Recognizing a helical surface on an EthD domain-containing protein

A partly charged, largely helical surface poses a problem of exchange: its polar groups are well served by water, and a binder must replace that water with partners of suitable shape and charge. The site studied here, on an EthD domain-containing protein from Pseudomonadota, mixed carboxylates, small side chains and loop backbone. Every complex described was a computed model, and every binding outcome a prediction drawn from it.

Target sequence: MKHLCVVLTEPTQGKAAEFDSYYENVHLDEVLATTGWESAQRFVLTDQNGQKYPLPYLALYEIEAPAPSVVIRKMNDTRAKRPQSESLNRRPAAVWVFSATGPKHRRKADPG

Starting minibinder, 79 residues: MTQEEMKKAIKEALANAAKYADNPAINQIYLDRSRRWYKAFEGKPDDYDGPEAEVKALKAKDKADDKLLKKLEKEYKKR

Here is the predicted structure of the unmutated complex.
Amino acid sequence: MKHLCVVLTEPTQGKAAEFDSYYENVHLDEVLATTGWESAQRFVLTDQNGQKYPLPYLALYEIEAPAPSVVIRKMNDTRAKRPQSESLNRRPAAVWVFSATGPKHRRKADPG
Amino acid sequence: MTQEEMKKAIKEALANAAKYADNPAINQIYLDRSRRWYKAFEGKPDDYDGPEAEVKALKAKDKADDKLLKKLEKEYKKR
């Protein structure tokens, strides 16, 4: 069963460059290494339509697990293994876990 | 440069830690390796070259750990 862990963040004031380097070069891989989760990628908010976004940076983790409770337990049980950087403003940071309700849909390629 | 070497060392250590996420002994050794490299360069500018002796000590410690890792990884693959 596929799940997504969605993390919204912002840098500590004055530490945007350190935040960017820490997240890209250390933190994503540290999360994967401590949890065993499948993949991670960072995104920045560049456009929006509708509701106002809460924070400018997204980290998206793809997870294969038999149930959502396994994901949440693994995240909680491994949190102490991941030192926090001062470049990450923890106050507004938010984490959500979403679980797939159906299979992935893809555009079908034409036969060659 | 040693800054690029640091990033490579961290990335390789964390990739190996992830490969052994279900083996606490192997996982912890690789996590500690990544932490040692990160701590040496934490908060340094992009053009920082770590002192030659410090980098050599980090590499020596990684090499010493590799002896134990070789044994533990062999045992892990038997299962």

The binder met the site through its first two helices. Each step mutated the running best, initially this starting design.

The first step combined A18E in helix 1 with D65E in helix 3. In silico, affinity declined relative to the running best. Binder Ala18 had rested against target Ala33, whereas Asp65 had no regular partner. A carboxylate beside that methyl group may have been costly, but the variant could not be placed reliably.

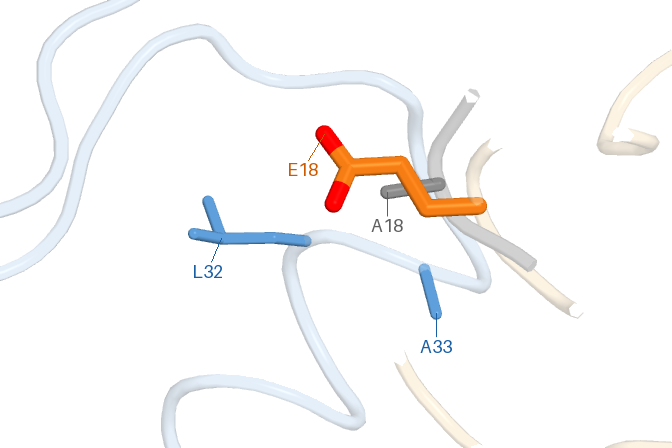
A18E near target Leu32 and Ala33, with the old side chain gray, the new one orange and target residues blue. These views use one predicted model apiece and draw its polar contacts as dashes; the text goes by what most predictions agree on, which may be fewer bonds.

The K11E, L14I, A17L and N27V form was predicted to grip the target less tightly. No dependable complex emerged. Binder Lys11 had paired with target Asp29, which glutamate would probably repel, and valine could not replace the hydrogen bond from binder Asn27 to the target's Ala33 backbone.

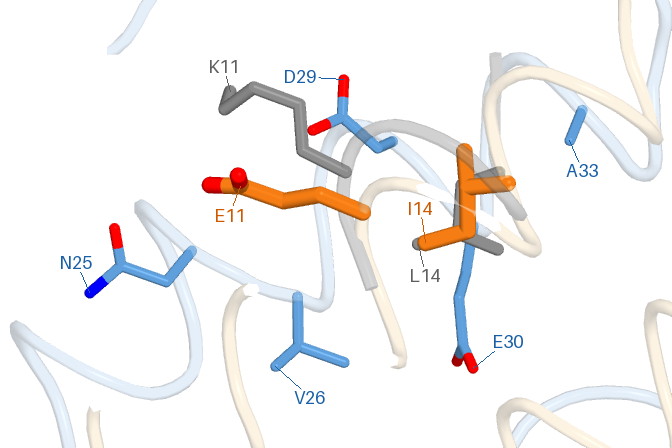
L14I and K11E with target Val26, Asp29 and Glu30.

For A18Y with A21I, predicted binding was much higher, and this became the running best. Where alanine had reached only target Ala33, tyrosine lay across Leu32, Ala33 and Gly36 and hydrogen-bonded to the backbone of Gly36 and Trp37. In the binder's loop, isoleucine replaced glancing contacts with packing against target Thr34 and Gly36. Both plausibly covered surface that alanine had left open.

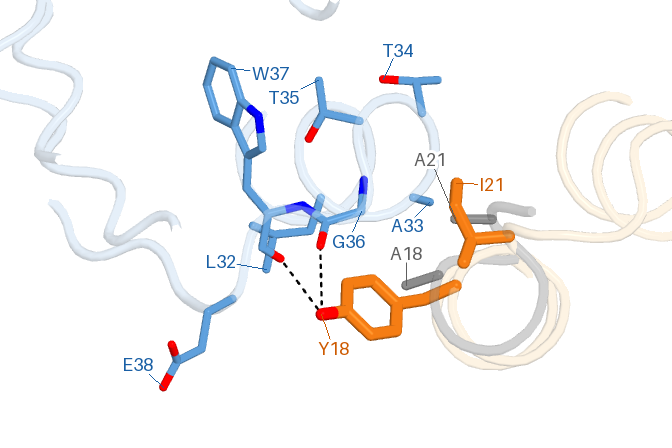
A18Y and A21I with target residues Leu32 through Glu38.

According to the model, L14F, Y18F, I21V and N27S together sharply decreased binding. They removed the tyrosine hydroxyl and altered side chains touching target Glu30, Ala33 and Thr34, but without a credible bound arrangement the cause remained unresolved.

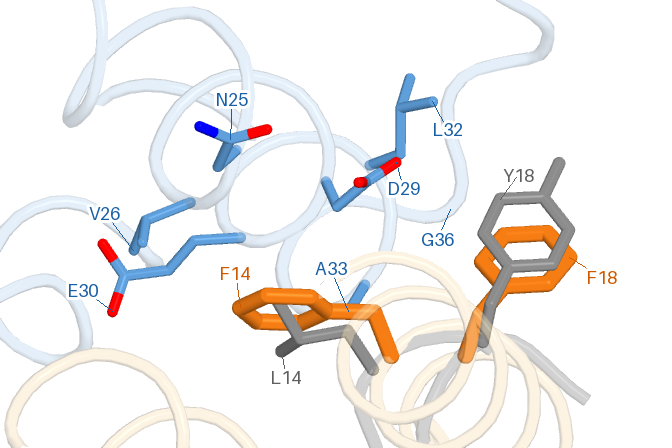
Y18F and L14F with target Asp29, Glu30, Ala33 and Gly36.

With N27R and E54Q, computed affinity fell far below the running best. In helix 2, binder Asn27 gave up its bond to the target's Ala33 backbone, and arginine brought positive charge near target Lys81, suggesting repulsion. Binder position 54 stayed out of contact.

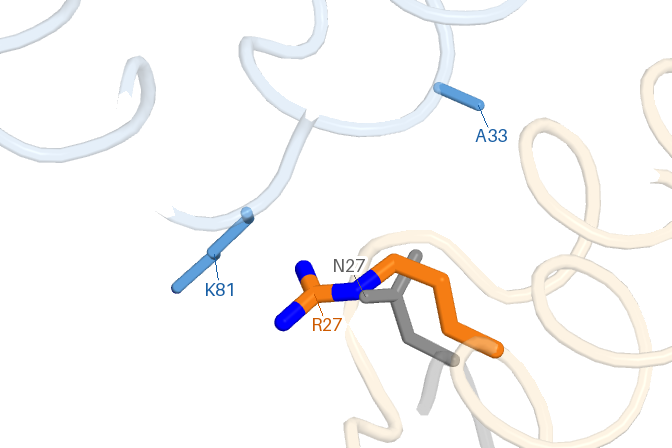
N27R with target Ala33 and Lys81.

The L14F, L31M, W37Y and E42K form gripped more tightly in the model and was carried forward. Binder Phe14 added target Val26 to leucine's contacts with Asp29 and Glu30, while Met31 reached target Glu30 as well as Thr34. Binder Lys42 grazed target Glu18, and Tyr37 had no partner. Neighboring contacts shifted too, with binder Ile10 leaving target Val26. Broader packing may have helped, though no mutation was isolated.

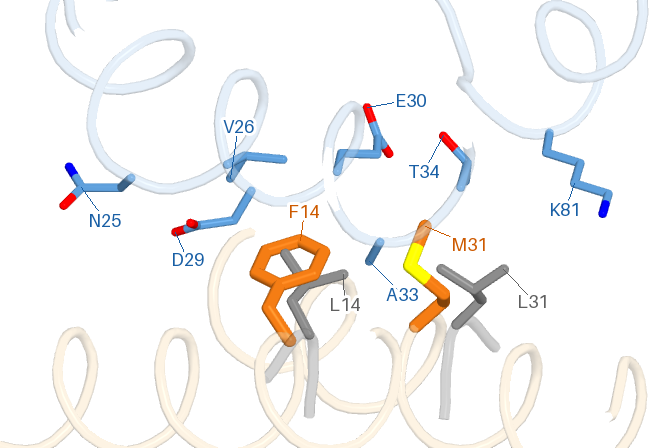
L14F and L31M with target Val26, Asp29, Glu30 and Thr34.

For P24D with S34A, predicted binding was higher, giving a new running best. In helix 2, Asp24 formed a salt bridge with target Lys81 where proline had made no lasting contact. Binder Ala34, like serine, stayed clear of the target, although alanine generally favors helices. Either effect could have contributed.

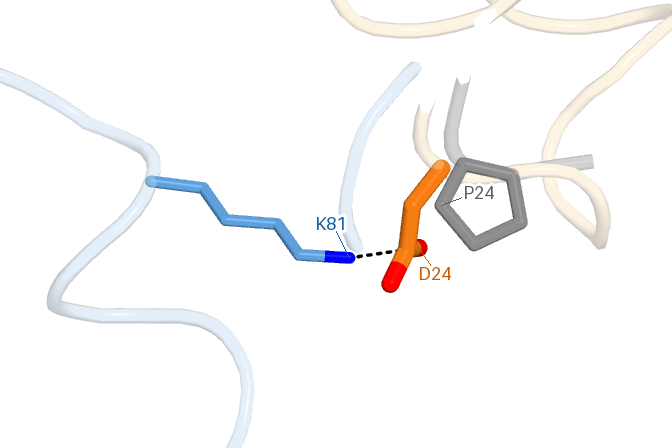
P24D with target Lys81.

According to the model, Y18H with F41L greatly decreased binding. Histidine kept the contacts with target Leu32, Ala33 and the Trp37 backbone but lost Gly36. Leucine abandoned binder Phe41's contact with target Asn25, and binder Tyr38 and Lys42 lost contacts too. Smaller side chains appeared to loosen both ends of the interface.

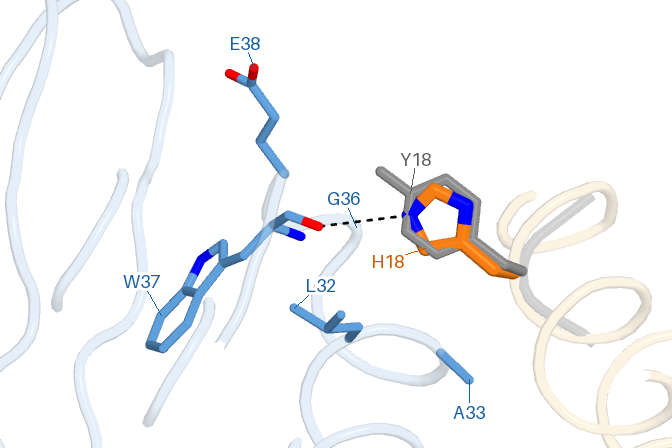
Y18H with target Leu32, Ala33, Gly36 and Trp37.

In silico, the I10L, K11L, Y18I and R35G variant's affinity dropped steeply, and its placement was uncertain. It discarded the binder's Tyr18 ring, the bridge from Lys11 to target Asp29, and the side chain of Arg35, which had paired with target Glu30, hydrogen-bonded to the Lys81 backbone and lain against Pro83.

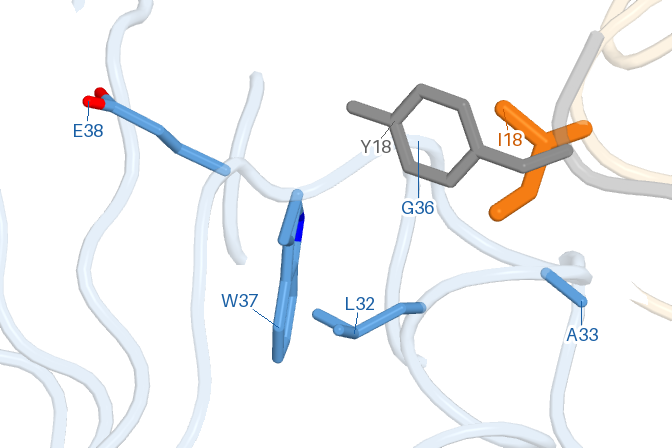
Y18I with target Leu32, Ala33, Gly36 and Trp37.

The D24E and R35I form was expected to grip less tightly. Glutamate preserved the charge but not the bridge to target Lys81, suggesting that geometry mattered. Isoleucine merely brushed target Val26 and Glu30, replacing none of arginine's polar bonds.

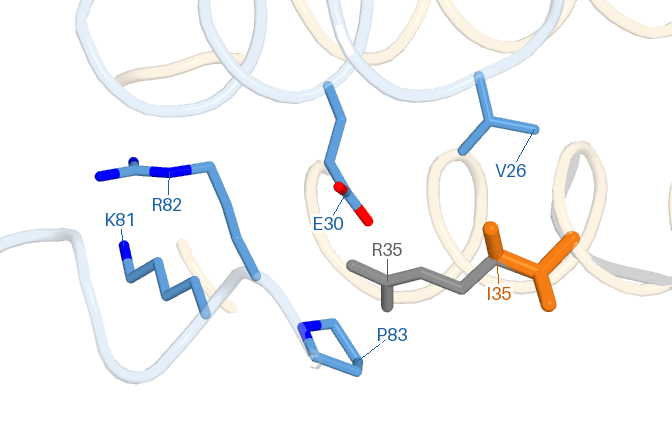
R35I with target Val26, Glu30, Lys81 and Pro83.

For Y18A with K42P, modeled binding was much lower. Alanine retained only target Ala33, and binder Ile21 slipped off target Thr34 and Thr35. Proline removed the salt bridge that Lys42, in a binder loop, had by then formed with target Glu18.

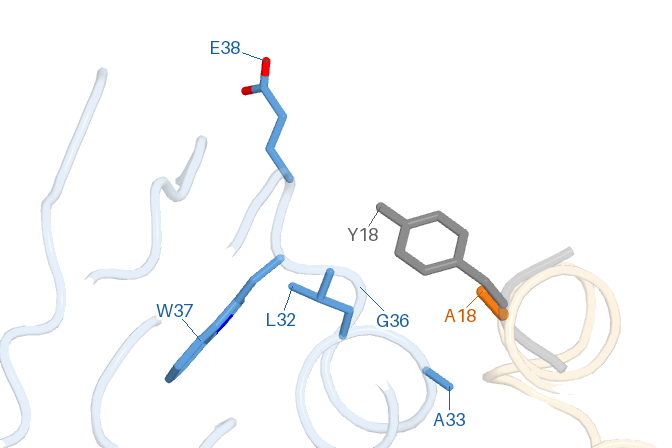
Y18A with target Leu32, Ala33, Gly36 and Trp37.

According to the model, I21W with F41Y decreased binding. Tryptophan lay against target Thr35 and Gly36, forfeiting isoleucine's contacts with Ala33 and Thr34, perhaps because it was too bulky. Binder Tyr41 and Lys7 both lacked the earlier contacts with target Asn25.

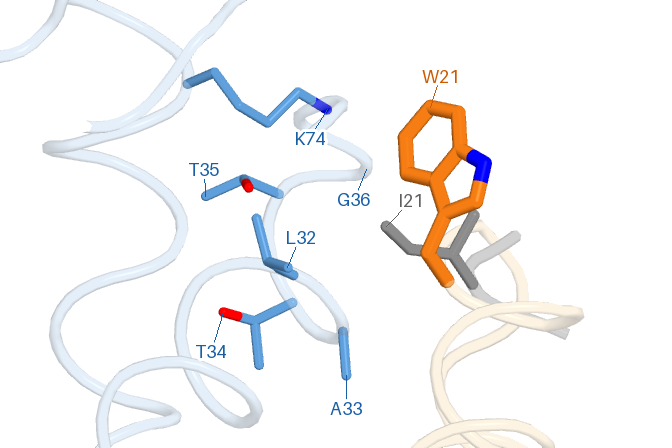
I21W with target residues Ala33 through Gly36.

With R35D and F41Q, computed affinity declined sharply. Aspartate lost arginine's polar bonds and only skimmed target Pro83; its charge was presumably unwelcome near target Glu30. Glutamine did not maintain the ring's contact with target Asn25.

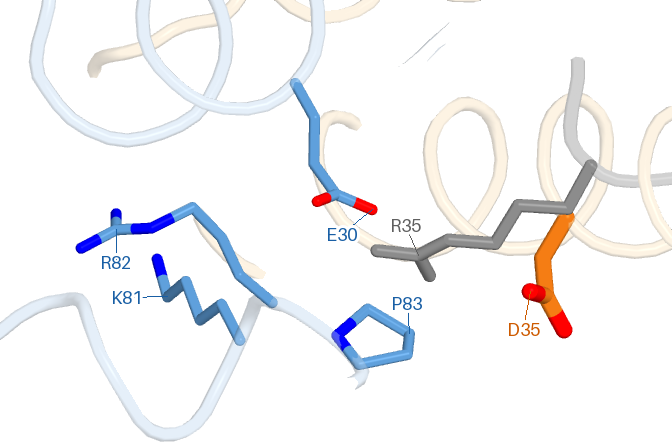
R35D with target Glu30, Lys81 and Pro83.

The K11Q, I21L, R35T and F41V form was predicted to grip far less tightly. Removing the cations paired with target Asp29 and Glu30 offered one explanation, but no trustworthy complex showed how the leucine or valine fitted.

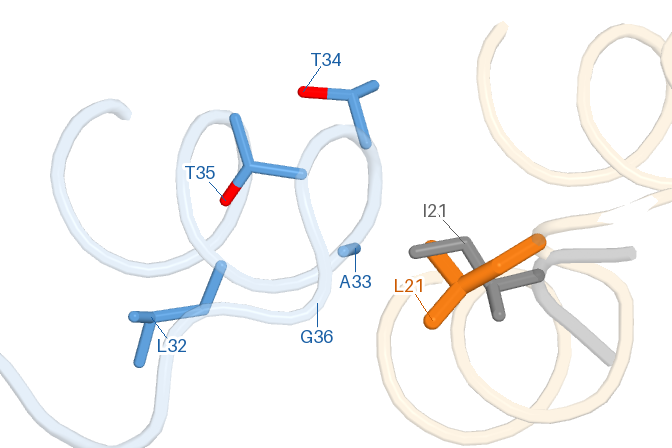
I21L with target Ala33, Thr34 and Thr35.

For K7S, A17M, I21T and N27F, predicted binding was far lower, with no well-defined docking. Binder Lys7 had leaned on target Asn25, and Ala17 had grazed target Ala33. Threonine offered less nonpolar surface than isoleucine, and phenylalanine could not supply asparagine's hydrogen bond.

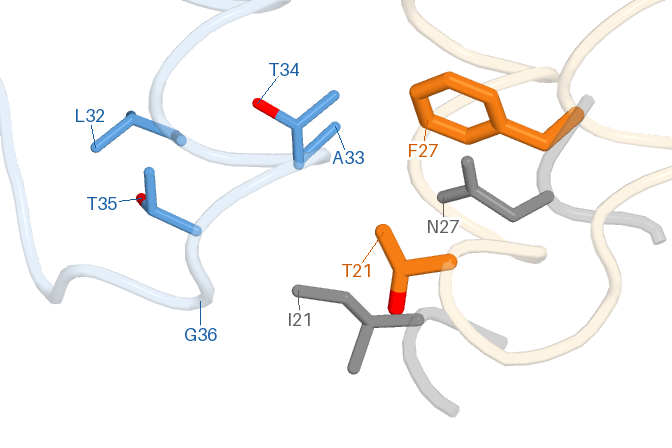
I21T and N27F with target residues Leu32 through Gly36.

According to the model, Y18F with M31L left binding about the same, and the running best was retained. Phenylalanine still covered target Ala33 and Gly36, although the Leu32 contact and backbone hydrogen bonds were gone. Leucine kept target Thr34 but not Glu30. Unless leucine compensated, the ring mattered more than its hydroxyl.

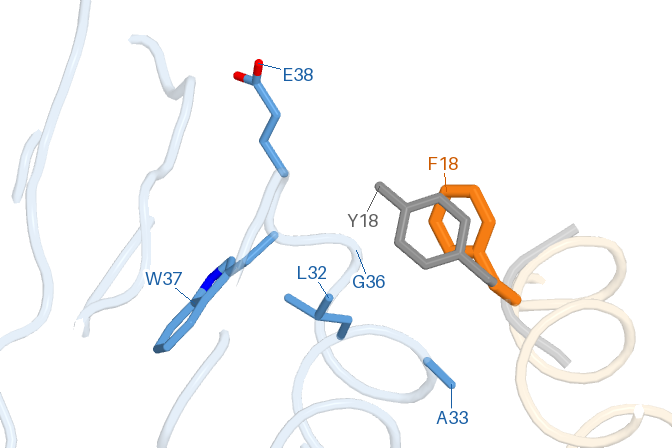
Y18F with target Leu32, Ala33, Gly36 and Trp37.

In silico, the K11M and Y18A variant's affinity declined greatly. Methionine resembled lysine in shape but could not pair with target Asp29, while alanine again reached only target Ala33. Binder Lys7, Tyr38 and Lys42 also shed contacts, suggesting a wider loosening.

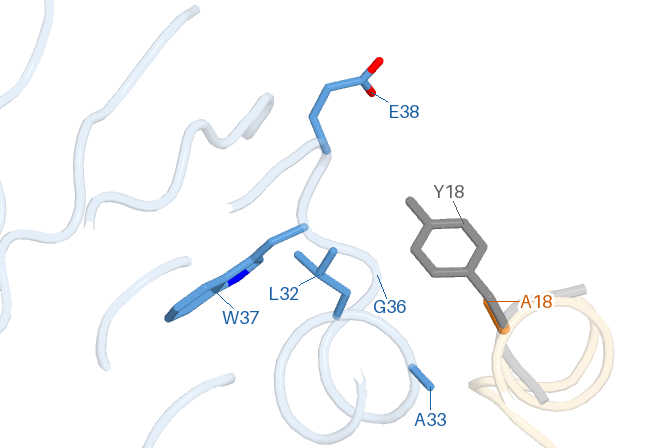
Y18A with target Leu32, Ala33, Gly36 and Trp37.

The Y18V and M31N form gripped much less tightly in the model. Valine touched only target Ala33, so a small nonpolar group seemed a poor substitute for the ring. Asparagine made only faint contact with target Ala33 and Thr34, and binder Lys11 lost its salt bridge.

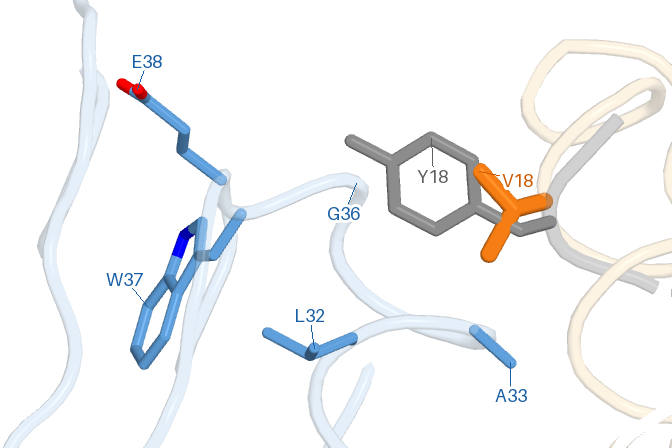
Y18V with target Leu32, Ala33, Gly36 and Trp37.

For K7A with Y38R, predicted binding was much lower. In helix 2, binder Tyr38 had covered target Ser21, Tyr22, Asn25 and Val26, hydrogen-bonding to Ser21 and the Tyr22 backbone. Arginine kept only Val26, probably lacking the ring's broad face. Alanine lost lysine's contact with target Asn25, as did binder Phe41.

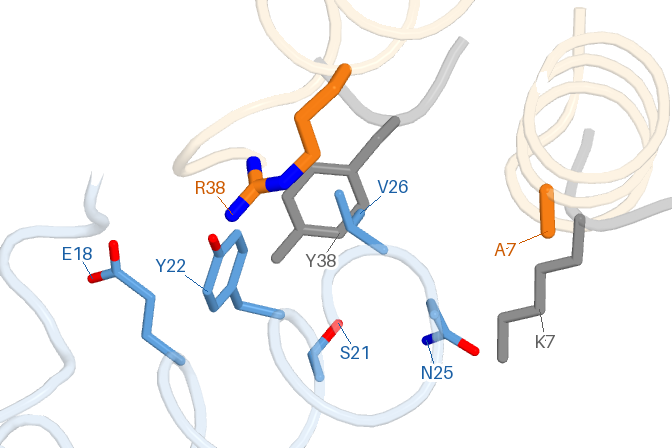
Y38R and K7A with target Ser21, Tyr22, Asn25 and Val26.

The best design overall came from the seventh step and carried L14F, A18Y, A21I, P24D, L31M, S34A, W37Y and E42K. Its predicted binding far exceeded that of the start, with a confidently modeled interface.

Final sequence: MTQEEMKKAIKEAFANAYKYIDNDAINQIYMDRARRYYKAFKGKPDDYDGPEAEVKALKAKDKADDKLLKKLEKEYKKR

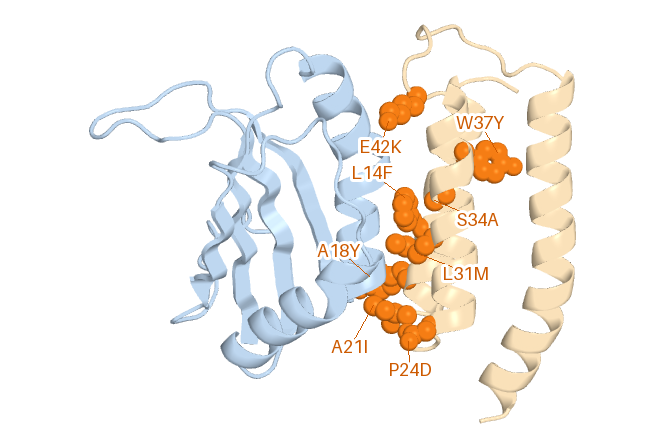
The final complex, with the target pale blue, the binder pale orange and side chains differing from the start as orange spheres.

Although mutations were always tested in groups, the predictions favored a consistent pattern. The binder did best with tyrosine or phenylalanine at 18 over target Ala33 and Gly36, tyrosine at 38 against target Ser21 to Val26, and phenylalanines at 14 and 41. Isoleucine at 21 and methionine or leucine at 31 covered target Thr34, while Asn27 bonded to the target backbone and Lys7 rested on target Asn25. Binder Lys11, Arg35, Lys42 and Asp24 complemented target Asp29, Glu30, Glu18 and Lys81, respectively. The models disfavored variants that shrank the rings, put tryptophan at 21, broke these ion pairs or brought like charges together.